Reshaping a minibinder against a HAD family phosphatase

A proline sits in a loop just past the end of a helix on our target, a HAD family phosphatase from Nitrosopumilaceae. Its rigid, nonpolar ring shares the surface with tyrosines, glutamines and charged side chains. We follow a helical, 75-residue minibinder against this protein, round by round. Every structure and outcome here reflects a computer prediction of the interface, with nothing measured at the bench.

Target sequence: MTKIKCILFDIGGVLVDWHMSWITSEVSTRFDIKEDLIISAFDKHLPELDSGKINESNFWRKIAIETKSDSLKNTKESLWDTYFRKNAVPKTEVKKFSVDLKQNGFTIGIISNIEKVTHNIVNDWNIISHFEYQFMSYQIGLSKPDPRIYEHVIQRLPYSVDEILFIDDKPSNVESAENCGMSSIHFRNLDDLQSALNQLEVRI

Starting binder: MPPLDPEAVARFRRADRALIAAAGRFRRILRRDGSRDSPAARAARRRFLAAWRDYDRVWDQLYDEYGDHLPDLEE

Predicted complex (target, then binder):
Amino acid sequence: MTKIKCILFDIGGVLVDWHMSWITSEVSTRFDIKEDLIISAFDKHLPELDSGKINESNFWRKIAIETKSDSLKNTKESLWDTYFRKNAVPKTEVKKFSVDLKQNGFTIGIISNIEKVTHNIVNDWNIISHFEYQFMSYQIGLSKPDPRIYEHVIQRLPYSVDEILFIDDKPSNVESAENCGMSSIHFRNLDDLQSALNQLEVRI
Amino acid sequence: MPPLDPEAVARFRRADRALIAAAGRFRRILRRDGSRDSPAARAARRRFLAAWRDYDRVWDQLYDEYGDHLPDLEE
């Protein structure tokens, strides 16, 4: 007998096999920039992109300044579009499992740290169209693990916080959601997720 | 980028407040009735979904006008 009625999924690392090192590696190789410099610049500016404070063009301009790269500065291409499409792989088995949850009476939704370009791609790939409520960091102006994004989400759902389950592959996001009162599962793979759900008595 | 129009921000904030209120009302009715199938629960669901659609529509209009430079809507 579970209180859980609403299950919120992350996109990256859960519904899509994607890692930030893949784009930092691609940019390092293409523009001949030491990857450590790119990683440091991402640590600084990616939160601004994910919260919608800057767009992709401004993001790459800031990275080019930090890494002192004229070739990156002069690029007009959407590198997020290019390298996400090249490297990311939808997790079809996780999508299928989320459909099964919905068919068994659970409401399913999204909380994702994501920017506009990647959001368009996952829509084009039809990964998230069956999720009823979708909370995207760039639209909200807040990102995980800031507790304010979880508070924003809880206020806008017709569920008590103890009826909401959150699934994310990043431990800091999970810990912050737990501190806000949501049950949470640290996602590693589908088999582990199914085991954790059984322990919470969430049944397909 | 045009400067942020106070009326456009006000429209979004009204839609956001309406969504929060509709979610809260729906949640209270579900607790009271213990069922999603009561007439009150079905009506509350319709109002909540309408508020959600309106929120999305107003956000899309604001985003179309101001783009990626909407960072301060959570005040």
């Amino acid at each position: 007998m579970t209180k859980i009625k609403c299950i919120l999924f992350d996109i990256g690392g859960v519904l899509v096999d994607w890692h930030m090192s893949w784009i930092t590696s691609e940019v390092s190789t293409r523009f001949d920039i030491k990857e450590d410099l790119i990683i440091s610049a991402f640590d600084k500016h990616l939160p601004e992109l994910d919260s919608g404070k800057i767009n992709e063009s401004n993001f790459w301009r800031k990275i080019a300044i930090e890494t002192k790269s004229d070739s990156l500065k002069n690029t007009k291409e959407s590198l997020w579009d290019t390298y996400f499409r090249k490297n990311a792989v939808p997790k079809t088995e996780v999508k299928k499992f989320s459909v099964d949850l919905k068919q068994n009476g659970f409401t399913i939704g999204i909380i994702s740290n994501i920017e506009k370009v990647t959001h368009n791609i996952v829509n084009d790939w039809n990964i998230i169209s069956h999720f009823e409520y979708q909370f995207m960091s760039y639209q909200i102006g807040l990102s995980k693990p800031d507790p304010r994004i979880y508070e924003h989400v809880i206020q806008r759902l017709p569920y008590s916080v103890d009826e909401i389950l959150f699934i994310d592959d990043k431990p800091s996001n999970v810990e912050s959601a737990e501190n806000c009162g949501m049950s949470s599962i640290h996602f590693r793979n589908l088999d582990d997720l199914q085991s954790a759900l059984n322990q919470l008595e969430v049944r397909i | 980028m045009p400067p942020l129009d106070p009326e456009a921000v006000a429209r979004f904030r009204r839609a956001d407040r309406a969504l929060i209120a509709a979610a809260g009302r729906f949640r209270r009715i579900l607790r009271r009735d213990g069922s999603r199938d009561s007439p009150a629960a079905r009506a509350a669901r319709r109002r909540f979904l309408a508020a959600w659609r309106d929120y999305d529509r107003v956000w899309d209009q604001l985003y179309d006008e101001y783009g990626d430079h909407l960072p301060d809507l959570e005040e």

Each round makes replacements in the best binder so far, called the parent. The starting design has no reliable placement on the target, so its contacts are unknown.

Round 1 tries Trp52Gln, trading a large ring in the binder's second helix for a polar amide. This is predicted to diminish binding. The placement stays uncertain, leaving no contacts to explain why, and the parent stands.

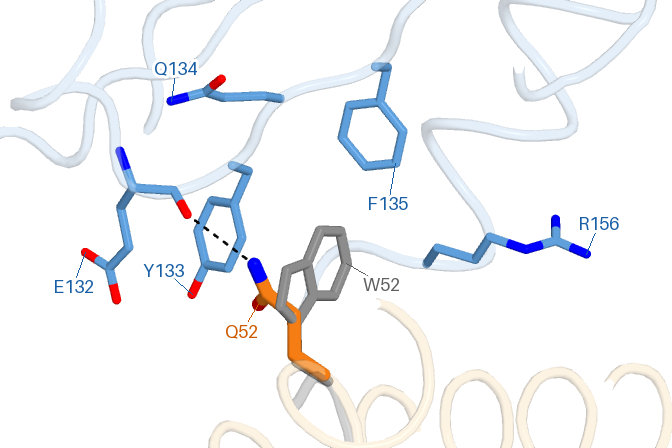
Trp52Gln, with the old side chain in gray, the new one in orange, and target residues including Tyr133, Gln134 and Phe135 in blue. Dashes in these pictures mark polar contacts in a single prediction; the text counts only contacts that most of the models share.

Round 2 makes Pro71Ala in the third helix. Predicted binding is essentially unchanged. The binder remains unsettled, and the proline stays.

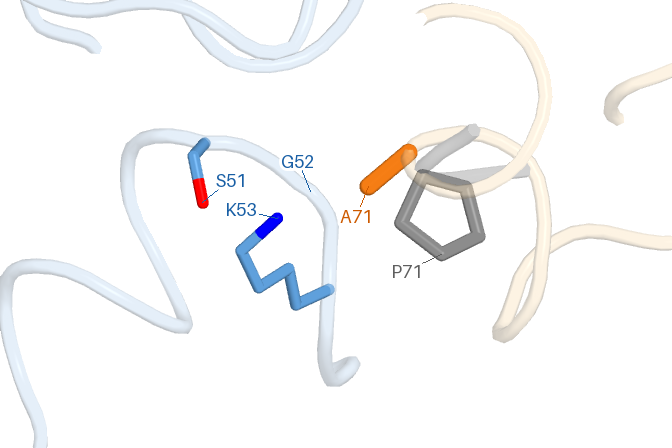
Pro71Ala with target Ser51, Gly52 and Lys53.

Round 3 combines Trp52Glu + Tyr63Leu + Asp68Pro, removing two aromatic rings from the second helix and stiffening the following loop. The set is predicted to diminish binding and is dropped. No dependable contacts point to a cause.

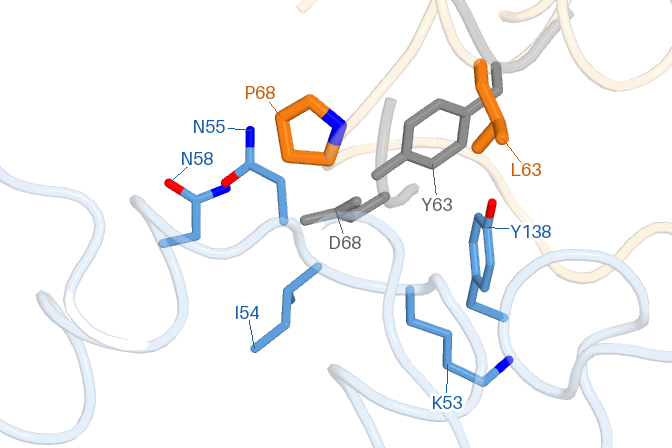
Asp68Pro and Tyr63Leu, the old binder overlaid on the new pose, with target Lys53, Asn55 and Tyr138.

In round 4, Ala23Pro alters the first helix. Diminished binding is predicted, so the alanine stays. The placement is still unclear, though proline's tendency to break helices is a plausible cause.

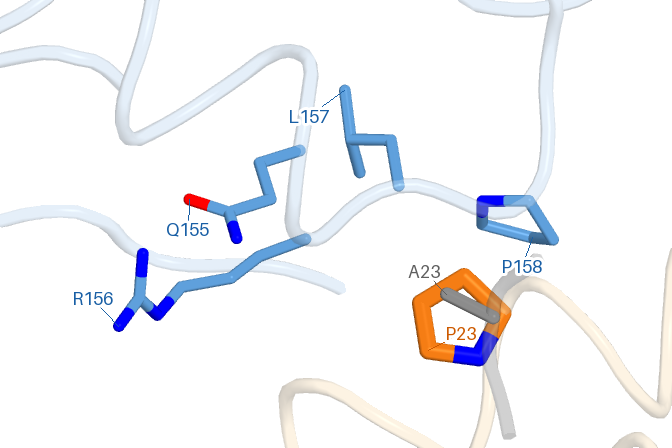
Ala23Pro with target Arg156, Leu157 and Pro158.

Round 5 brings Arg36Trp + Trp52Phe + Asp68Arg, changing two loop residues and shrinking the ring at 52. These are predicted to diminish binding and are discarded. Without a trustworthy pose, the reason is unknown.

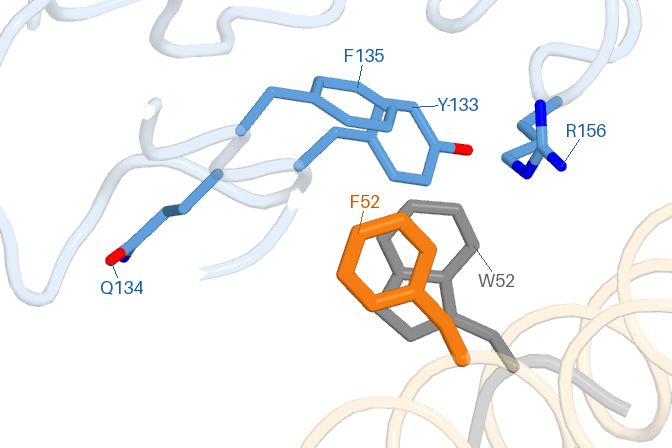
Trp52Phe with target Tyr133, Phe135 and Arg156.

Round 6 makes one replacement in each helix, Phe26Tyr + Trp59His + Glu74Phe. The trio is predicted to boost binding greatly and becomes the parent. The binder now has a definite placement. Tyr26 rests on target Pro158, while His59 lies against target Tyr138 and Gln139 and hydrogen bonds to that tyrosine's backbone. Phe74 covers target Gln139, Ile140 and Gly141. Rings plausibly suit these uncharged patches, but no single replacement can claim the credit.

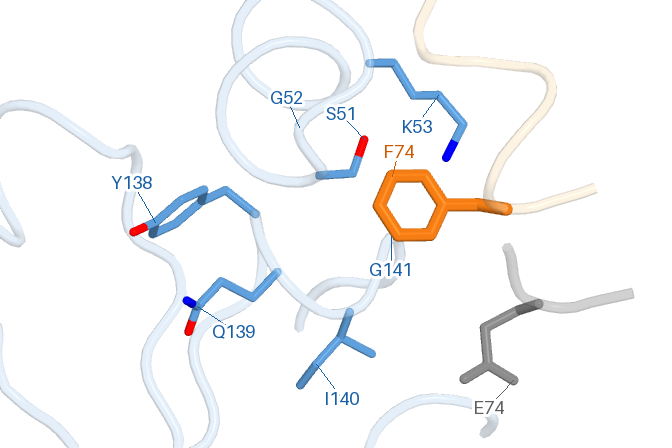
Glu74Phe with target residues including Gln139, Ile140 and Gly141.

Round 7 tests Phe48Asn in the second helix, where the phenylalanine nestles among target Tyr133, Arg156 and Pro158. It is predicted to diminish binding sharply and is set aside. The placement becomes uncertain again, suggesting that this parent depends on the ring's packing.

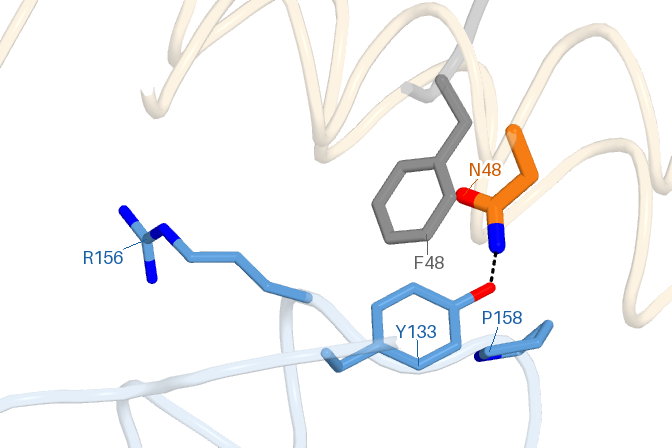
Phe48Asn with target Tyr133, Arg156 and Pro158.

Round 8 returns to Trp52Gln, with the tryptophan now lying across target Tyr133, Gln134 and Phe135. This time a boost in binding is predicted, and the replacement is kept. The glutamine only grazes target Gln134 and Phe135, but binder Arg27 gains a hydrogen bond to the backbone of target Leu157. Less bulk may let the helices settle more closely.

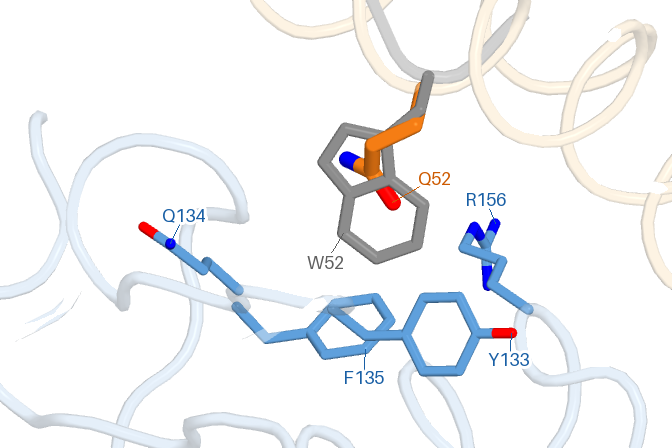
Trp52Gln with target Tyr133, Gln134 and Phe135.

One helical turn along, round 9 makes Asp56Gln, where the aspartate just brushes target Gln139. The replacement is predicted to boost binding and joins the parent. Gln56 packs against target Gln139 and hydrogen bonds to the backbone of target Gln134. Greater reach and an amide that can donate hydrogen bonds probably suit this strand.

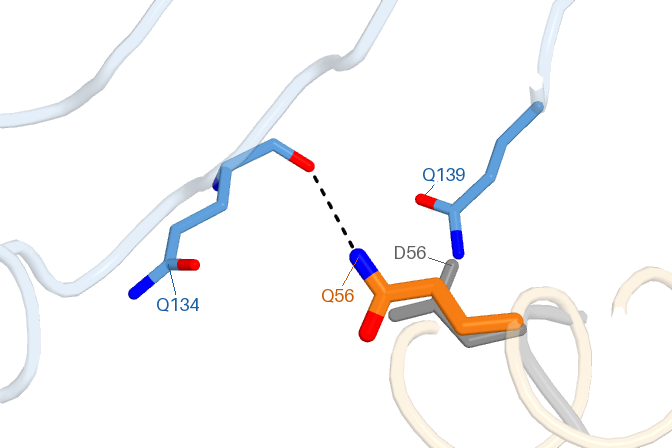
Asp56Gln with target Gln134 and Gln139.

Round 10 tries Asp16Pro in the first helix, where the aspartate forms a salt bridge with target Arg156. The prediction is greatly diminished binding, so the parent stands. Proline hardly reaches the arginine, and likely strains the helix as well as removing the charge pair.

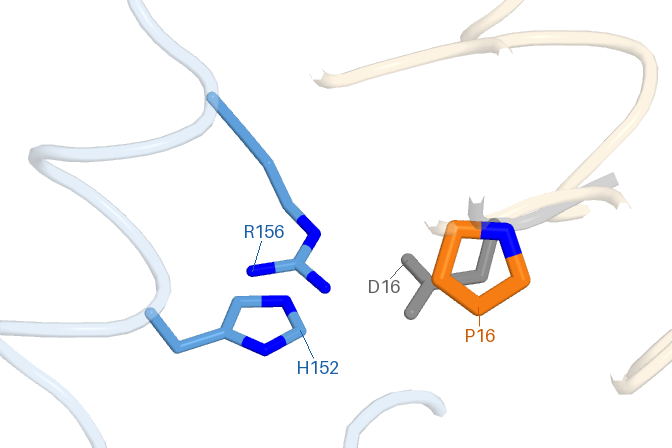
Asp16Pro with target His152 and Arg156.

Round 11, Phe74Tyr, adds a hydroxyl to the ring covering target Gln139, Ile140 and Gly141. This is predicted to diminish binding severely and is dropped. The tyrosine sits against target Ile140 and His152 and hydrogen bonds to the isoleucine's backbone, while binder Leu70 gains a backbone hydrogen bond with target Lys53. The hydroxyl seems to pull the ring from its seat, at a cost the new bonds do not repay.

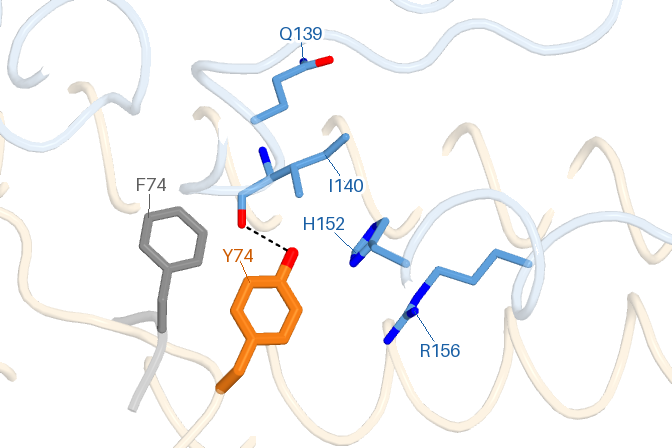
Phe74Tyr, the old binder overlaid on the new pose, with target Gln139, Ile140 and His152.

Round 12 combines Arg45Lys + Asp60Glu + His69Asn. In the second helix, Arg45 pairs with target Glu132 and Asp60 hydrogen bonds to target Gln139; loop residue His69 has no lasting contact. The combination is predicted to diminish binding and is discarded. Lys45 keeps the salt bridge, but Glu60 switches to target Lys116. Binder Gln52 loses a hydrogen bond to the backbone of target Gln134, and binder Gln56 stops packing against target Gln139. A disturbed polar network may be responsible.

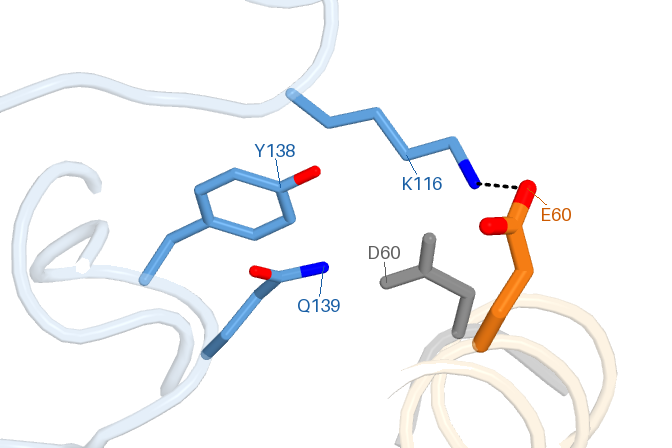
Asp60Glu with target Lys116, Tyr138 and Gln139.

Round 13 makes Leu70Phe in the third helix, where the leucine skims target Gly52 and Lys53. Predicted binding holds about level, and the parent is retained. Phe70 gains packing and a backbone hydrogen bond with target Lys53, and binder Gln52 bonds to the backbone of target Glu132. However, binder Phe74 leaves target Gln139 and Gly141 for His152, so gains and losses may cancel.

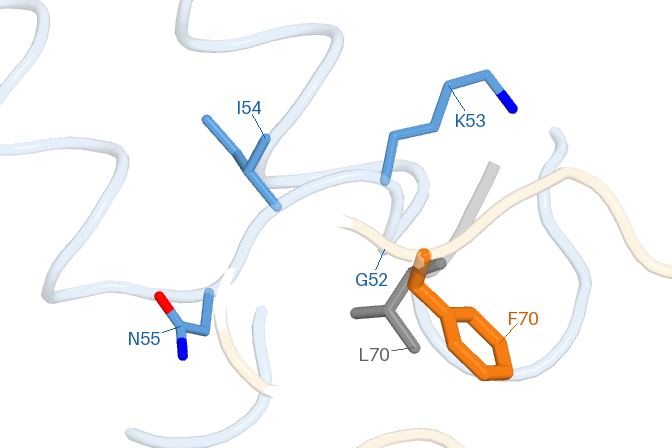
Leu70Phe with target Gly52, Lys53 and Ile54.

Round 14 tries Arg36Ser + Gln56Asp + Tyr63Gln + Leu70Met. Arg36 hydrogen bonds to target Gly105 and Thr107, and Gln56 links target Gln134 and Gln139. Tyr63 lies against target Gly52, Asn55 and Lys116 and bonds to the backbone of target Ile54, with binder Leu70 making light contact nearby. Binding is predicted to diminish steeply, and none is kept. The binder shifts, positions 36, 56 and 70 lose steady contact, and Gln63 barely reaches the target. Some first-helix packing and binder Arg45's salt bridge also go, probably because several supports vanish together.

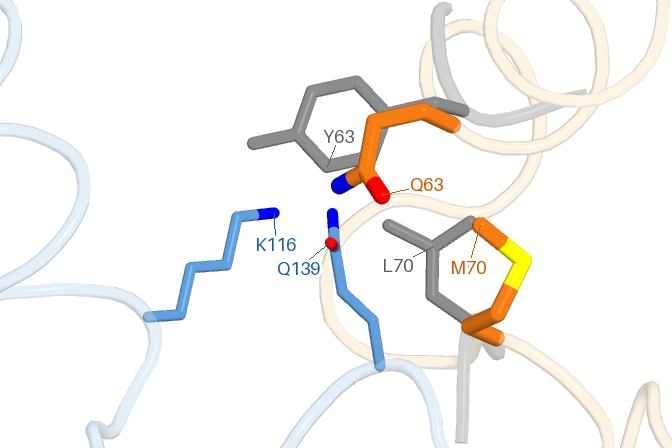
Tyr63Gln and Leu70Met, the old binder overlaid on the new pose, with target Lys116 and Gln139.

Round 15 brings Ala43Arg + Phe48Asn + His69Asn + Pro71Ala. Ala43, in the second helix, and His69 have no regular partners. Phe48 meets target Tyr133, Arg156 and Pro158, and Pro71 leans on target Lys53. The set is predicted to boost binding and becomes the parent. Asn48 hydrogen bonds to target Tyr133, and both it and binder Gln52 pack against that ring. The other new residues make little or no contact. Phe48Asn fared very differently in round 7, so perhaps the glutamines since added at 52 and 56 make the ring dispensable, though the accompanying replacements could also matter.

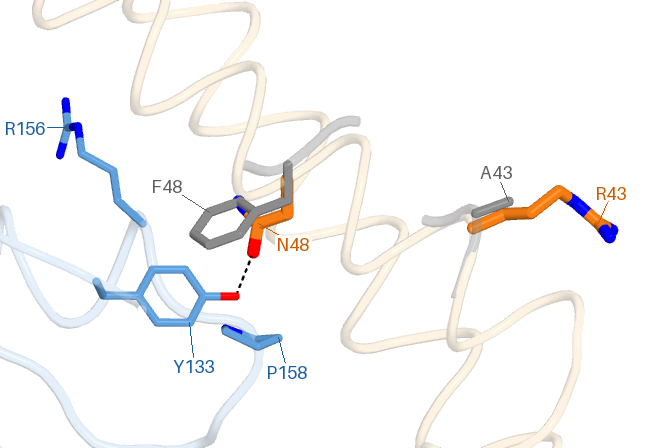
Phe48Asn and Ala43Arg with target Tyr133, Arg156 and Pro158.

Round 16 makes Ser38Thr at a loop position without a steady target partner. The binding prediction scarcely moves, and the serine stays. Threonine finds no partner either, which likely explains the tie.

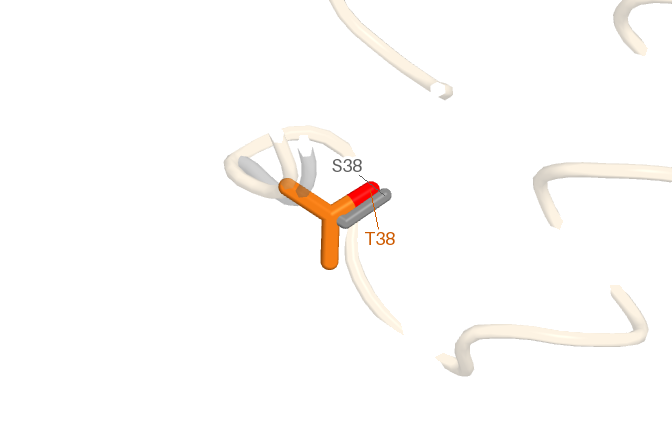
Ser38Thr, with no target residue near enough to draw.

Round 17 combines Tyr26Phe + Arg27Trp + Tyr63Lys + Asp64Tyr. Tyr26 and Arg27 both touch target Pro158, with the arginine also bonding to the backbone of target Leu157. Tyr63 contacts target Gly52, Asn55, Lys116 and Tyr138, and binder Asp64 pairs with that lysine. Together the replacements are predicted to diminish binding drastically and are dropped. No reliable placement remains, plausibly because two separate patches are disrupted at once.

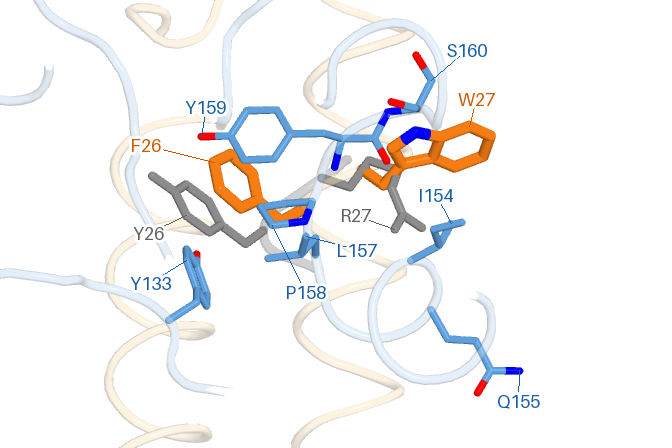
Arg27Trp and Tyr26Phe with target residues including Leu157, Pro158 and Tyr159.

The best design is the parent from round 15, carrying Phe26Tyr + Ala43Arg + Phe48Asn + Trp52Gln + Asp56Gln + Trp59His + His69Asn + Pro71Ala + Glu74Phe. Its interface is confidently modelled, and it is predicted to bind far better than the start.

Final binder: MPPLDPEAVARFRRADRALIAAAGRYRRILRRDGSRDSPAARRARRRNLAAQRDYQRVHDQLYDEYGDNLADLFE

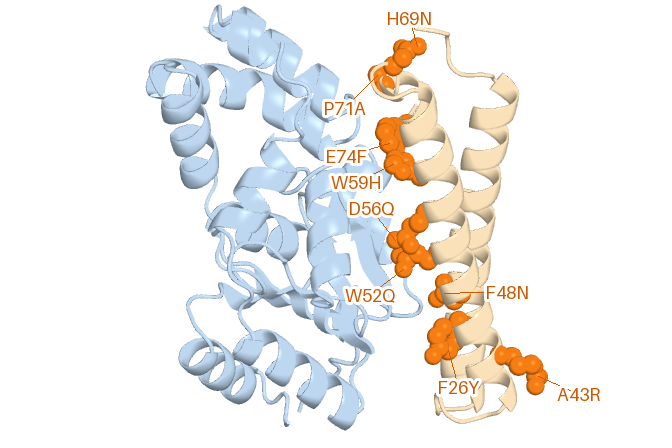
The final complex, with the target in pale blue, the binder in pale orange and side chains that differ from the start as orange spheres.

The predictions favor a first helix that presents nonpolar surface to the target's stretch from Gln155 to Pro158, using binder Leu19, Ile20, Ala23, Tyr26 and Leu30. Around it they favor acids at binder positions 16 and 64 for target Arg156 and Lys116, a positive charge at 45 for target Glu132, and arginines at 27 and 36 to reach the target's loop backbones.

Along the second helix, they favor neutral amides at 48, 52 and 56 facing target Tyr133 and Gln134, although asparagine at 48 depends on its context. Binder Tyr55, His59 and Asp60 supply hydrogen bonds around target Tyr138 and Gln139, while tyrosine at 63 and phenylalanine at 74 provide broad aromatic contact. The predictions argue against prolines within the first helix, a hydroxyl on the ring at 74, and removing several established contacts at once.